Side-chain recognition between an antibody Fv and a Rap1a domain protein

A glutamate on one strand of the target, met in the starting model by tyrosine rings and a lysine from the antibody, was the most distinctive residue of this site. The target was a Rap1a immunity protein domain-containing protein from Comamonas, and the site also offered a hydrophobic patch and several lysines. All structures and binding effects described here were computed, and would need experiments to confirm them.

Target sequence: MKTFISILMLLACGAVAAQPAPKLNERLLRAALEDSLKDADSAKFKNIRYKPSEVGLWKMCGQVNAKNGYGAYSGFERFIGFAIKNQGEPLQYLVLSIGEAAESLCAKDGLN

Starting Fv: VH: EVQLQQSGPELVKPGASVKISCKASGYTFTEYHMNWMKQSPEKSLEWIGEINPENGETTDNQKFKAKATLTVDKSSSTAYMQLKSLTSEDSAVYYCARDLGAYWGQGTSVTVSS VL: DIVLTQSPASLAVSLGQRATISCRASESNKYFQGKAIQWYQQKPGQPPKVLIYAASILKSGVPARFSGSGSGTDFSLNIHPVEEDDIAMYFCQQDGIDSLTFGGGTKLEIK

The two are predicted to dock like this:
Amino acid sequence: MKTFISILMLLACGAVAAQPAPKLNERLLRAALEDSLKDADSAKFKNIRYKPSEVGLWKMCGQVNAKNGYGAYSGFERFIGFAIKNQGEPLQYLVLSIGEAAESLCAKDGLN
Amino acid sequence: EVQLQQSGPELVKPGASVKISCKASGYTFTEYHMNWMKQSPEKSLEWIGEINPENGETTDNQKFKAKATLTVDKSSSTAYMQLKSLTSEDSAVYYCARDLGAYWGQGTSVTVSS
Amino acid sequence: DIVLTQSPASLAVSLGQRATISCRASESNKYFQGKAIQWYQQKPGQPPKVLIYAASILKSGVPARFSGSGSGTDFSLNIHPVEEDDIAMYFCQQDGIDSLTFGGGTKLEIK
């Protein structure tokens, strides 16, 4: 009886530690960038990487390229932020930094 | 589940050294930085420094650079902090914490007494 | 280093009322768009527990009566309605690239 109960508790606990990151939703990510970019609707993304921080929270790094104030794409820049997905809640993104600081922070976490 | 288990309380004399351990379980030890904090009764929390367990590189608060040495043992998934030349001002509770501070050890009380 | 000044140092609030704790940074954290503030709760004999990430993101499992707001240099933690379980110390904390700093703490008591 003890071994059977322990096996069940291990199975329940083990599943929580390895939750996969949510599937990328670019529309929501563009929305999270509206205050950081001149033209967030034009944003293109690549190299999106995730690192679990806790259940429902991932540190997120990637690259973004959006039109500047002159309507031109000027190249991809690194960004760092979070993906947040709590059970029963909508997916959210928060972008914390774009550019050189994000390059350093993403490299420090092995997410470049 | 992520756990950080710290070593037990220390009662030591002035001038001595102490080495506090922080054993990690429930995650890949080398993938997350380990931070150390000091909390004294008369002061808020102070950050001592952080260590990258993958390569042993540290970022130290200048205030604690001569006081604290941070190390890791990858094979045992354990971080260490050595405090040296102890004075009564070093009497505090010391914490290890992973990355963003969601996971803290239980704390290690250090009392420096003659 | 960015210095965090919390106010008040001590706060007594009646059950069911609103508690507001302020955290002022000596300068904006340009690396995190002025959002790199965590809020912690600490009860006696326990390690600090994070309530809020990045000024406003509620940690999973933290009651919705806790909320955080602010950016740049002025941040606040709100508790509404205050319950007896909220008697604790509260700290703000700021991430930097090469440093971490904490506010001096605020003791919340029930009137």

Numbering runs sequentially along each chain, with binder residues marked VH or VL. Each design was made from the template, meaning the best design up to that point.

1. The first design combined VL Q33->L in CDR-L1 with VL S60->M in CDR-L2. The glutamine had hydrogen-bonded to target S36, while the serine had only grazed target V55 and N86. The prediction came out better than for the starting Fv, and this design became the template. VL L33 packed against target V95 and L96 and made a main-chain hydrogen bond with L96, and VL M60 settled on target V55 and N86, although VL I97 lost contact with target L105. Added nonpolar contact probably helped, but neither substitution could be credited alone.

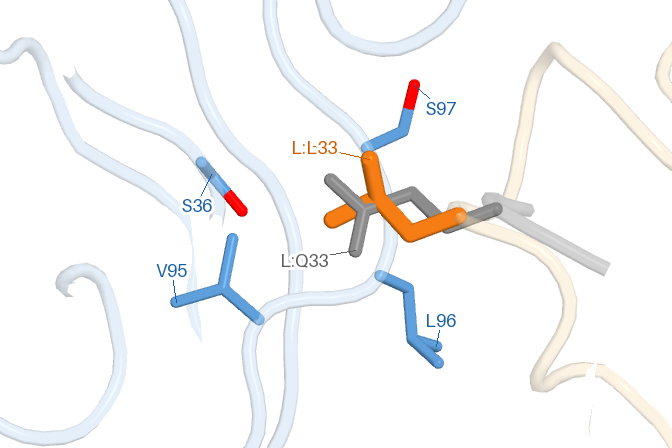
VL Q33->L beside target S36, V95, L96 and S97, with the old side chain gray, the new one orange and target residues blue. The close-ups each come from a single predicted structure, whose polar contacts are dashed; the discussion ignores those that don't recur across predictions.

2. VH Y32->M in CDR-H1 was paired with VL L33->H. The tyrosine had rested on target K51 and hydrogen-bonded to the backbone of target P52, and the leucine had covered target V95 and L96. The variant was predicted to bind far less avidly than the template. No reliable arrangement of the complex emerged, so contacts could not explain the loss or assign it to either substitution.

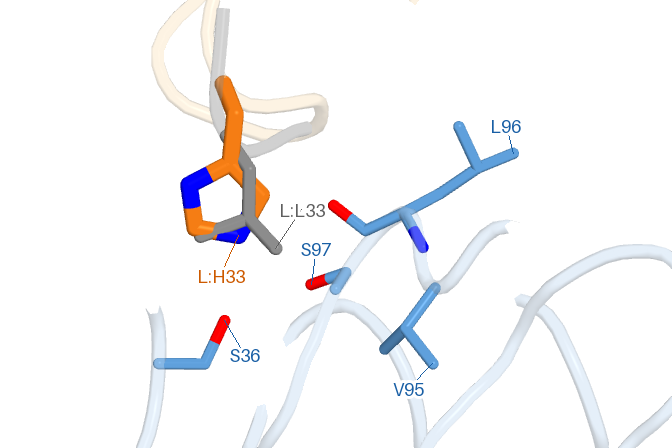
VL L33->H with target S36, V95, L96 and S97.

3. VL Y31->V and VL L33->W both altered CDR-L1. The tyrosine had touched target A101 and bonded through its backbone to target S97, while the leucine had lain along target V95 and L96. Against the template, the variant roughly tied on computed affinity and was not carried forward. VL V31 kept the tyrosine's contacts. VL W33 spread over target S36 and V95 through I98 but lacked the main-chain bond to L96, so broader packing may have been offset by the lost bond.

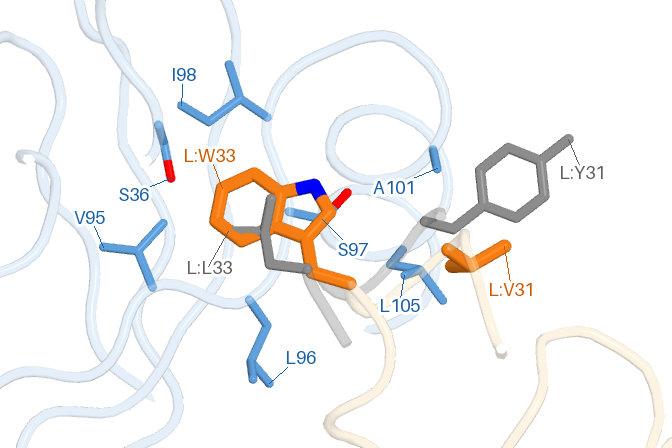
VL L33->W and VL Y31->V with target S36, V95 through I98, A101 and L105.

4. VL Y31->M alone replaced the tyrosine that met target S97 and A101. The variant was expected to keep about the affinity of the template, which stayed in place. Methionine preserved both the backbone hydrogen bond and the packing, as valine had. The aromatic ring therefore seemed dispensable: a backbone bond requires no particular side chain, and an alanine offers little surface to cover.

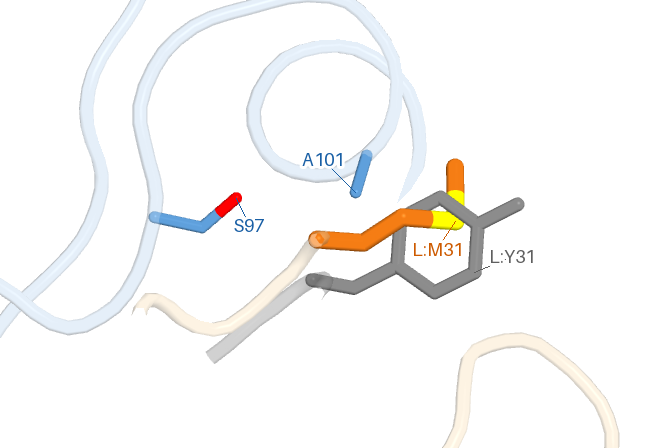
VL Y31->M with target S97 and A101.

5. VH L100->Y and VH Y103->V changed CDR-H3, where the leucine had packed against target F82 and the tyrosine had lightly brushed target S53 and E54. Modelled affinity was roughly maintained, and the template was unchanged. The Fv, however, docked differently. VH Y100 contacted and hydrogen-bonded to target M9, K59 and D109, the bond to M9 joining the two backbones, while VH V103 found no lasting partner. Because the whole arrangement had changed, these bonds could not be read as simple additions to the old interface.

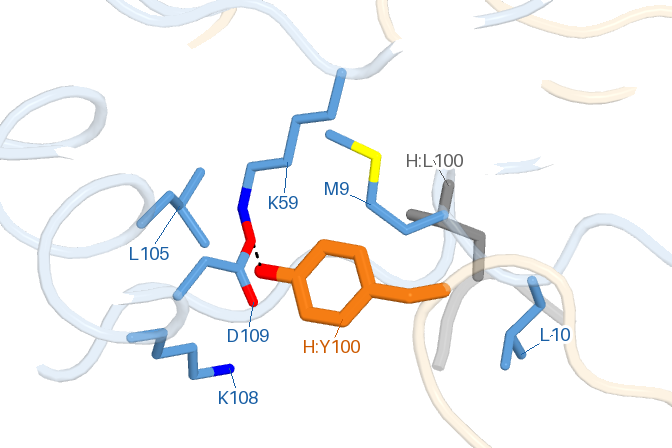
VH L100->Y with target M9, K59 and D109, the old binder laid onto the new pose.

6. VL I57->V in CDR-L2 came with VL I97->H in CDR-L3. The first isoleucine had touched target I84 and L94, the second target A101. Predicted affinity stayed about level with the template, and neither substitution was kept. The shorter VL V57 reached only target I84, whereas VL H97 hydrogen-bonded to target S104 and leaned on L105. A small loss and a small gain may have cancelled, or both may have mattered little.

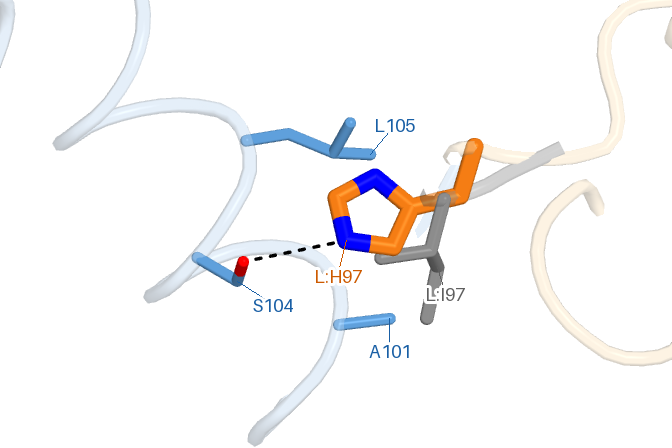
VL I97->H with target A101, S104 and L105.

7. VH Y32->F was joined by the reversion VL M60->S. The tyrosine had engaged target K51 and the backbone of P52, and the methionine had covered target V55 and N86. The computed result was worse than for the template. VH F32 packed against target K51 and P52 but, lacking a hydroxyl, made no hydrogen bond, and VL S60 merely skimmed target E54, V55 and N86. Either loss could have been responsible, and renewed contact between VL I97 and target L105 evidently did not compensate.

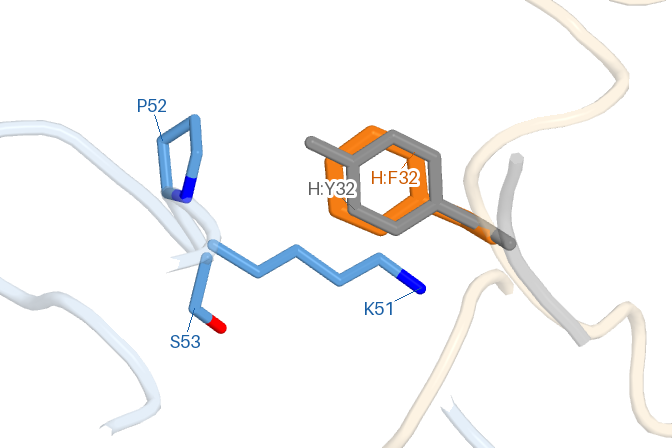
VH Y32->F with target K51, P52 and S53.

8. VH E50->N in CDR-H2 accompanied VL L33->I. The glutamate had formed a salt bridge with target K108, and the leucine had packed along target V95 and L96. The variant was predicted to bind about as well as the template and was set aside. VL I33 retained the packing and the main-chain bond and also reached target S97, while VL I97 touched target L105. VH N50 had no stable contact, and the salt bridge from VL K59 to target E54 also disappeared. These ion pairs may have been worth little, as is common near solvent, or the extra packing may have masked their loss.

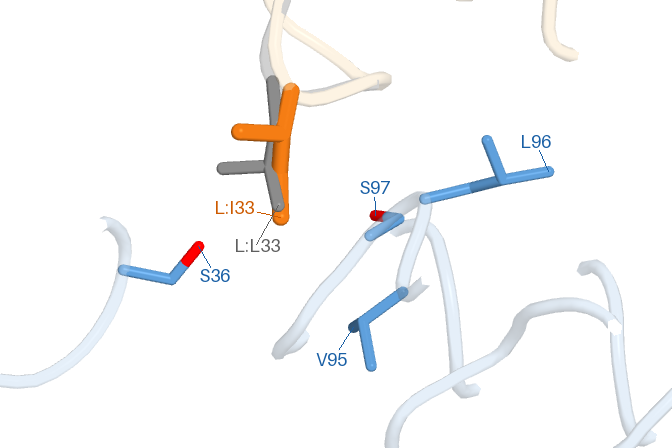
VL L33->I with target S36, V95, L96 and S97.

9. VH Y32->H and VL F32->N changed an aromatic residue in each chain. The tyrosine had met target K51 and P52, and the phenylalanine, in CDR-L1, had spanned target L96 and L105. Against the template, the variant lost heavily on predicted affinity. The complex could not be placed with confidence, leaving no new contacts to interpret. A small amide would be a poor partner for two leucines, but every design that replaced VH Y32 had also fared worse, so either substitution could have contributed.

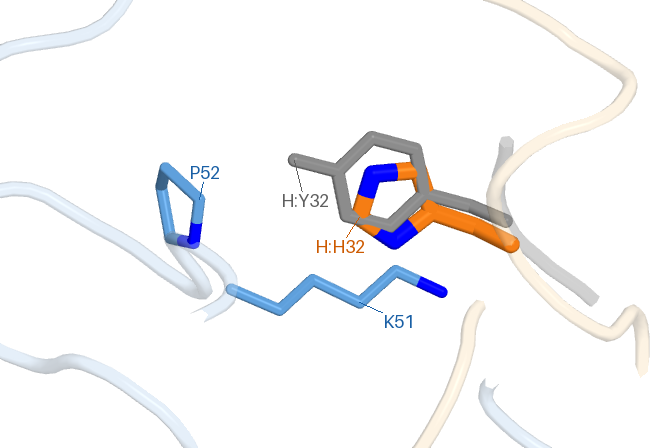
VH Y32->H with target K51 and P52.

10. VH N52->E in CDR-H2 was combined with VL M60->S. The asparagine had made no persistent contact, whereas the methionine had lain on target V55 and N86. The variant was expected to lose affinity relative to the template. VH E52 only just reached target K108, VL S60 again made glancing contacts, and VL K59 lost its salt bridge to target E54. Both designs that restored the serine had now declined, which suggested that a larger side chain was useful there, although neither isolated the reversion.

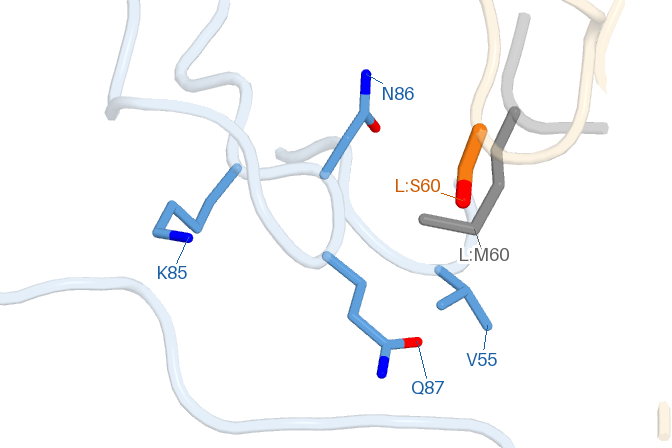
VL M60->S with target V55, K85, N86 and Q87.

11. VH L100->H and VL M60->Q put polar groups in place of a leucine on target F82 and a methionine on target V55 and N86. Computed affinity was essentially maintained, and the template stood. VH H100 made no consistent contact, while VL Q60 packed against target N86 and hydrogen-bonded to the backbone of Q87. Glutamine, with nearly the reach of methionine, probably served where serine had been too short. The contact with target F82 did not appear essential.

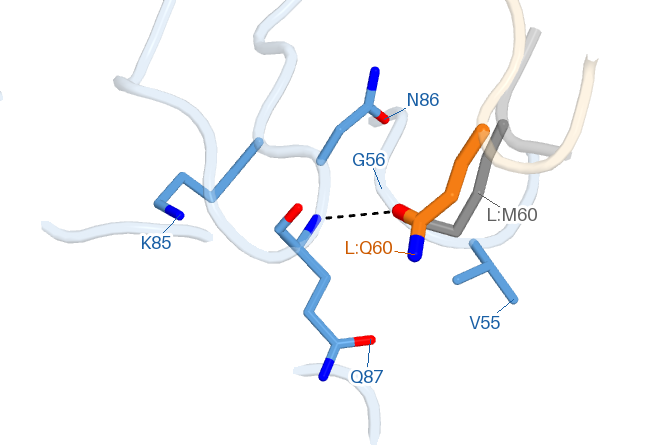
VL M60->Q with target V55, N86 and Q87.

12. VL F32->M was made together with the framework substitution VL Y53->V. The phenylalanine had touched target L96 and L105, and the tyrosine had packed against target E54 and L57 while hydrogen-bonding to E54. Predicted affinity fell relative to the template. The Fv shifted on the target, with VL M32 still on both leucines and VL V53 now against target F82. Loss of the tyrosine's hold on the glutamate was a plausible cause, though exchanging a rigid ring for a flexible methionine could also have been costly.

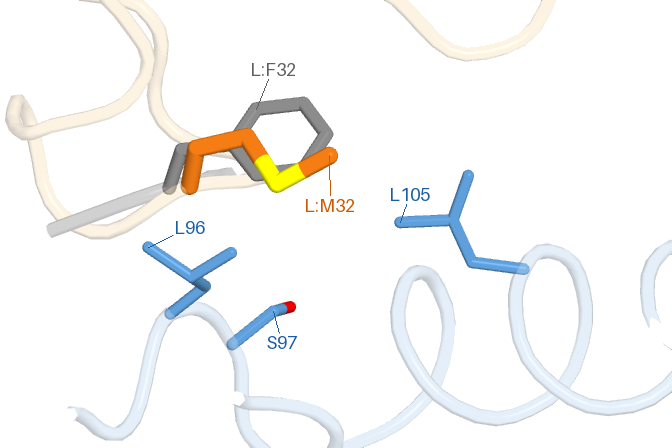
VL F32->M with target L96, S97 and L105.

13. VL K59->R alone replaced the CDR-L2 lysine that had packed against target E54 and formed a salt bridge with it. The prediction was better than for the template, and this design took its place. Arginine made the same kinds of contact, and VL I97 regained target L105. The contacts did not fully explain the gain, but a guanidinium group can offer a carboxylate paired hydrogen bonds and may have made a steadier bridge.

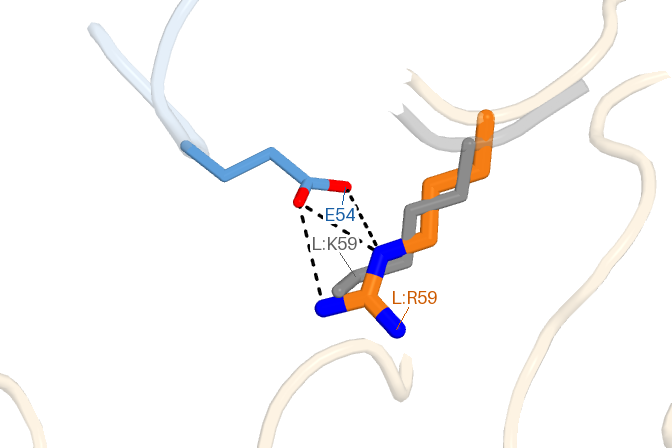
VL K59->R with target E54.

14. VL M60->I exchanged the methionine on target V55 and N86 for a branched side chain. The variant was predicted to bind about as avidly as the new template, so methionine was retained. VL I60 packed against target G56 and N86. As with glutamine, enough bulk to reach the target's loops seemed to matter more than the exact chemistry.

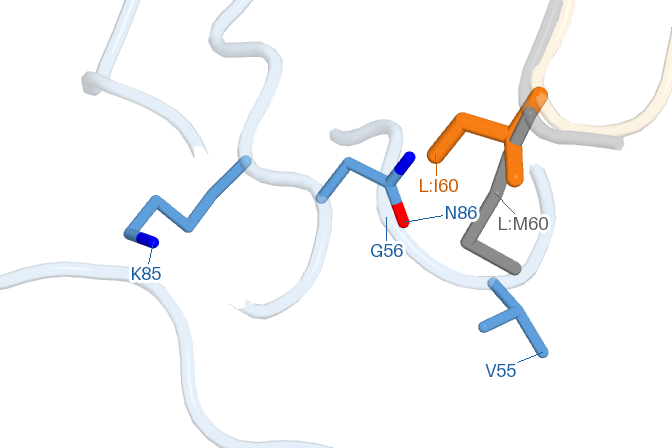
VL M60->I with target V55, G56, K85 and N86.

15. VH D99->E in CDR-H3 was paired with VL I97->Y. In the template, the aspartate had sat near the like charge of target D109, without the salt bridge to target K59 seen in the starting model, and the isoleucine had touched target A101 and L105. The variant won on computed affinity and became the template. VH E99 formed salt bridges with target K51 and K59, though it remained near D109. VL Y97 lay along target S104, L105 and K108, with a backbone hydrogen bond to K108, while VL A54 lost contact with target L94. The acid's longer reach and the ring's broader cover of the helix were both plausible contributors, and their effects could not be separated.

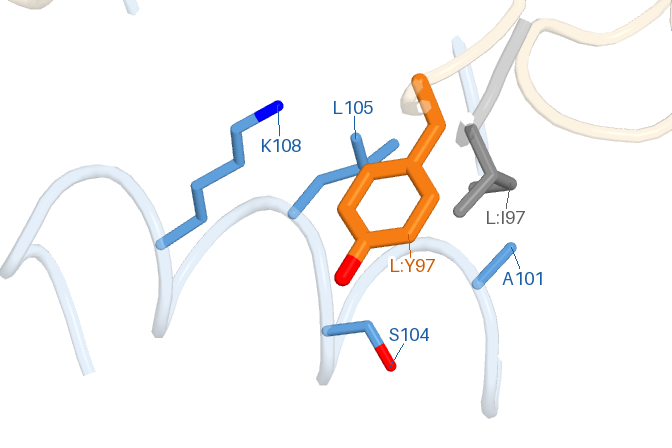
VL I97->Y with target A101, S104, L105 and K108.

Design 15 was the best overall, carrying VH D99->E, VL Q33->L, VL K59->R, VL S60->M and VL I97->Y. It was predicted to bind far better than the starting Fv, with moderate confidence in the modelled interface.

Final Fv: VH: EVQLQQSGPELVKPGASVKISCKASGYTFTEYHMNWMKQSPEKSLEWIGEINPENGETTDNQKFKAKATLTVDKSSSTAYMQLKSLTSEDSAVYYCARELGAYWGQGTSVTVSS VL: DIVLTQSPASLAVSLGQRATISCRASESNKYFLGKAIQWYQQKPGQPPKVLIYAASILRMGVPARFSGSGSGTDFSLNIHPVEEDDIAMYFCQQDGYDSLTFGGGTKLEIK

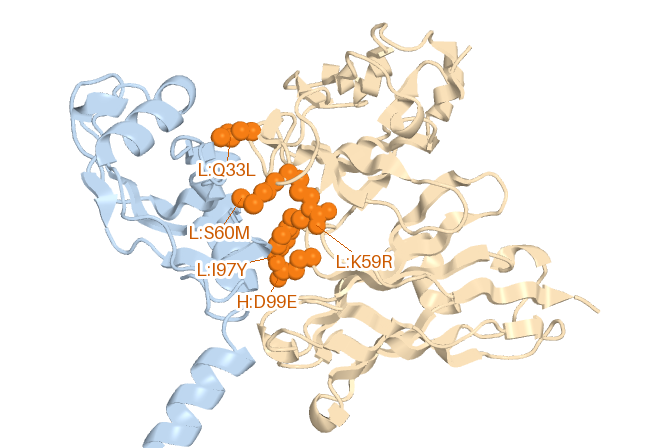
The whole final complex, with the target pale blue, the binder pale orange and the side chains that differ from the start as orange spheres.

The predictions favored a binder that held target E54 with arginine at VL 59 and tyrosine at VL 53, and covered target L96 and L105 with nonpolar side chains. Phenylalanine at VL 32 and leucine at VL 33 supplied that cover, with isoleucine or tryptophan tolerated at the latter position. VL 60 was best filled by a residue large enough to reach target N86, such as methionine, glutamine or isoleucine. Tyrosine at VH 32 suited target K51 and P52, and glutamate at VH 99 and tyrosine at VL 97 were favored as a pair, one reaching target lysines and the other the helix. VL 31 and VH 100 appeared permissive. The changes to avoid, each seen only alongside another substitution, were serine at VL 60, polar replacements such as asparagine at VL 32 or histidine at VL 33, and removal of the hydrogen-bonding tyrosines at VH 32 and VL 53.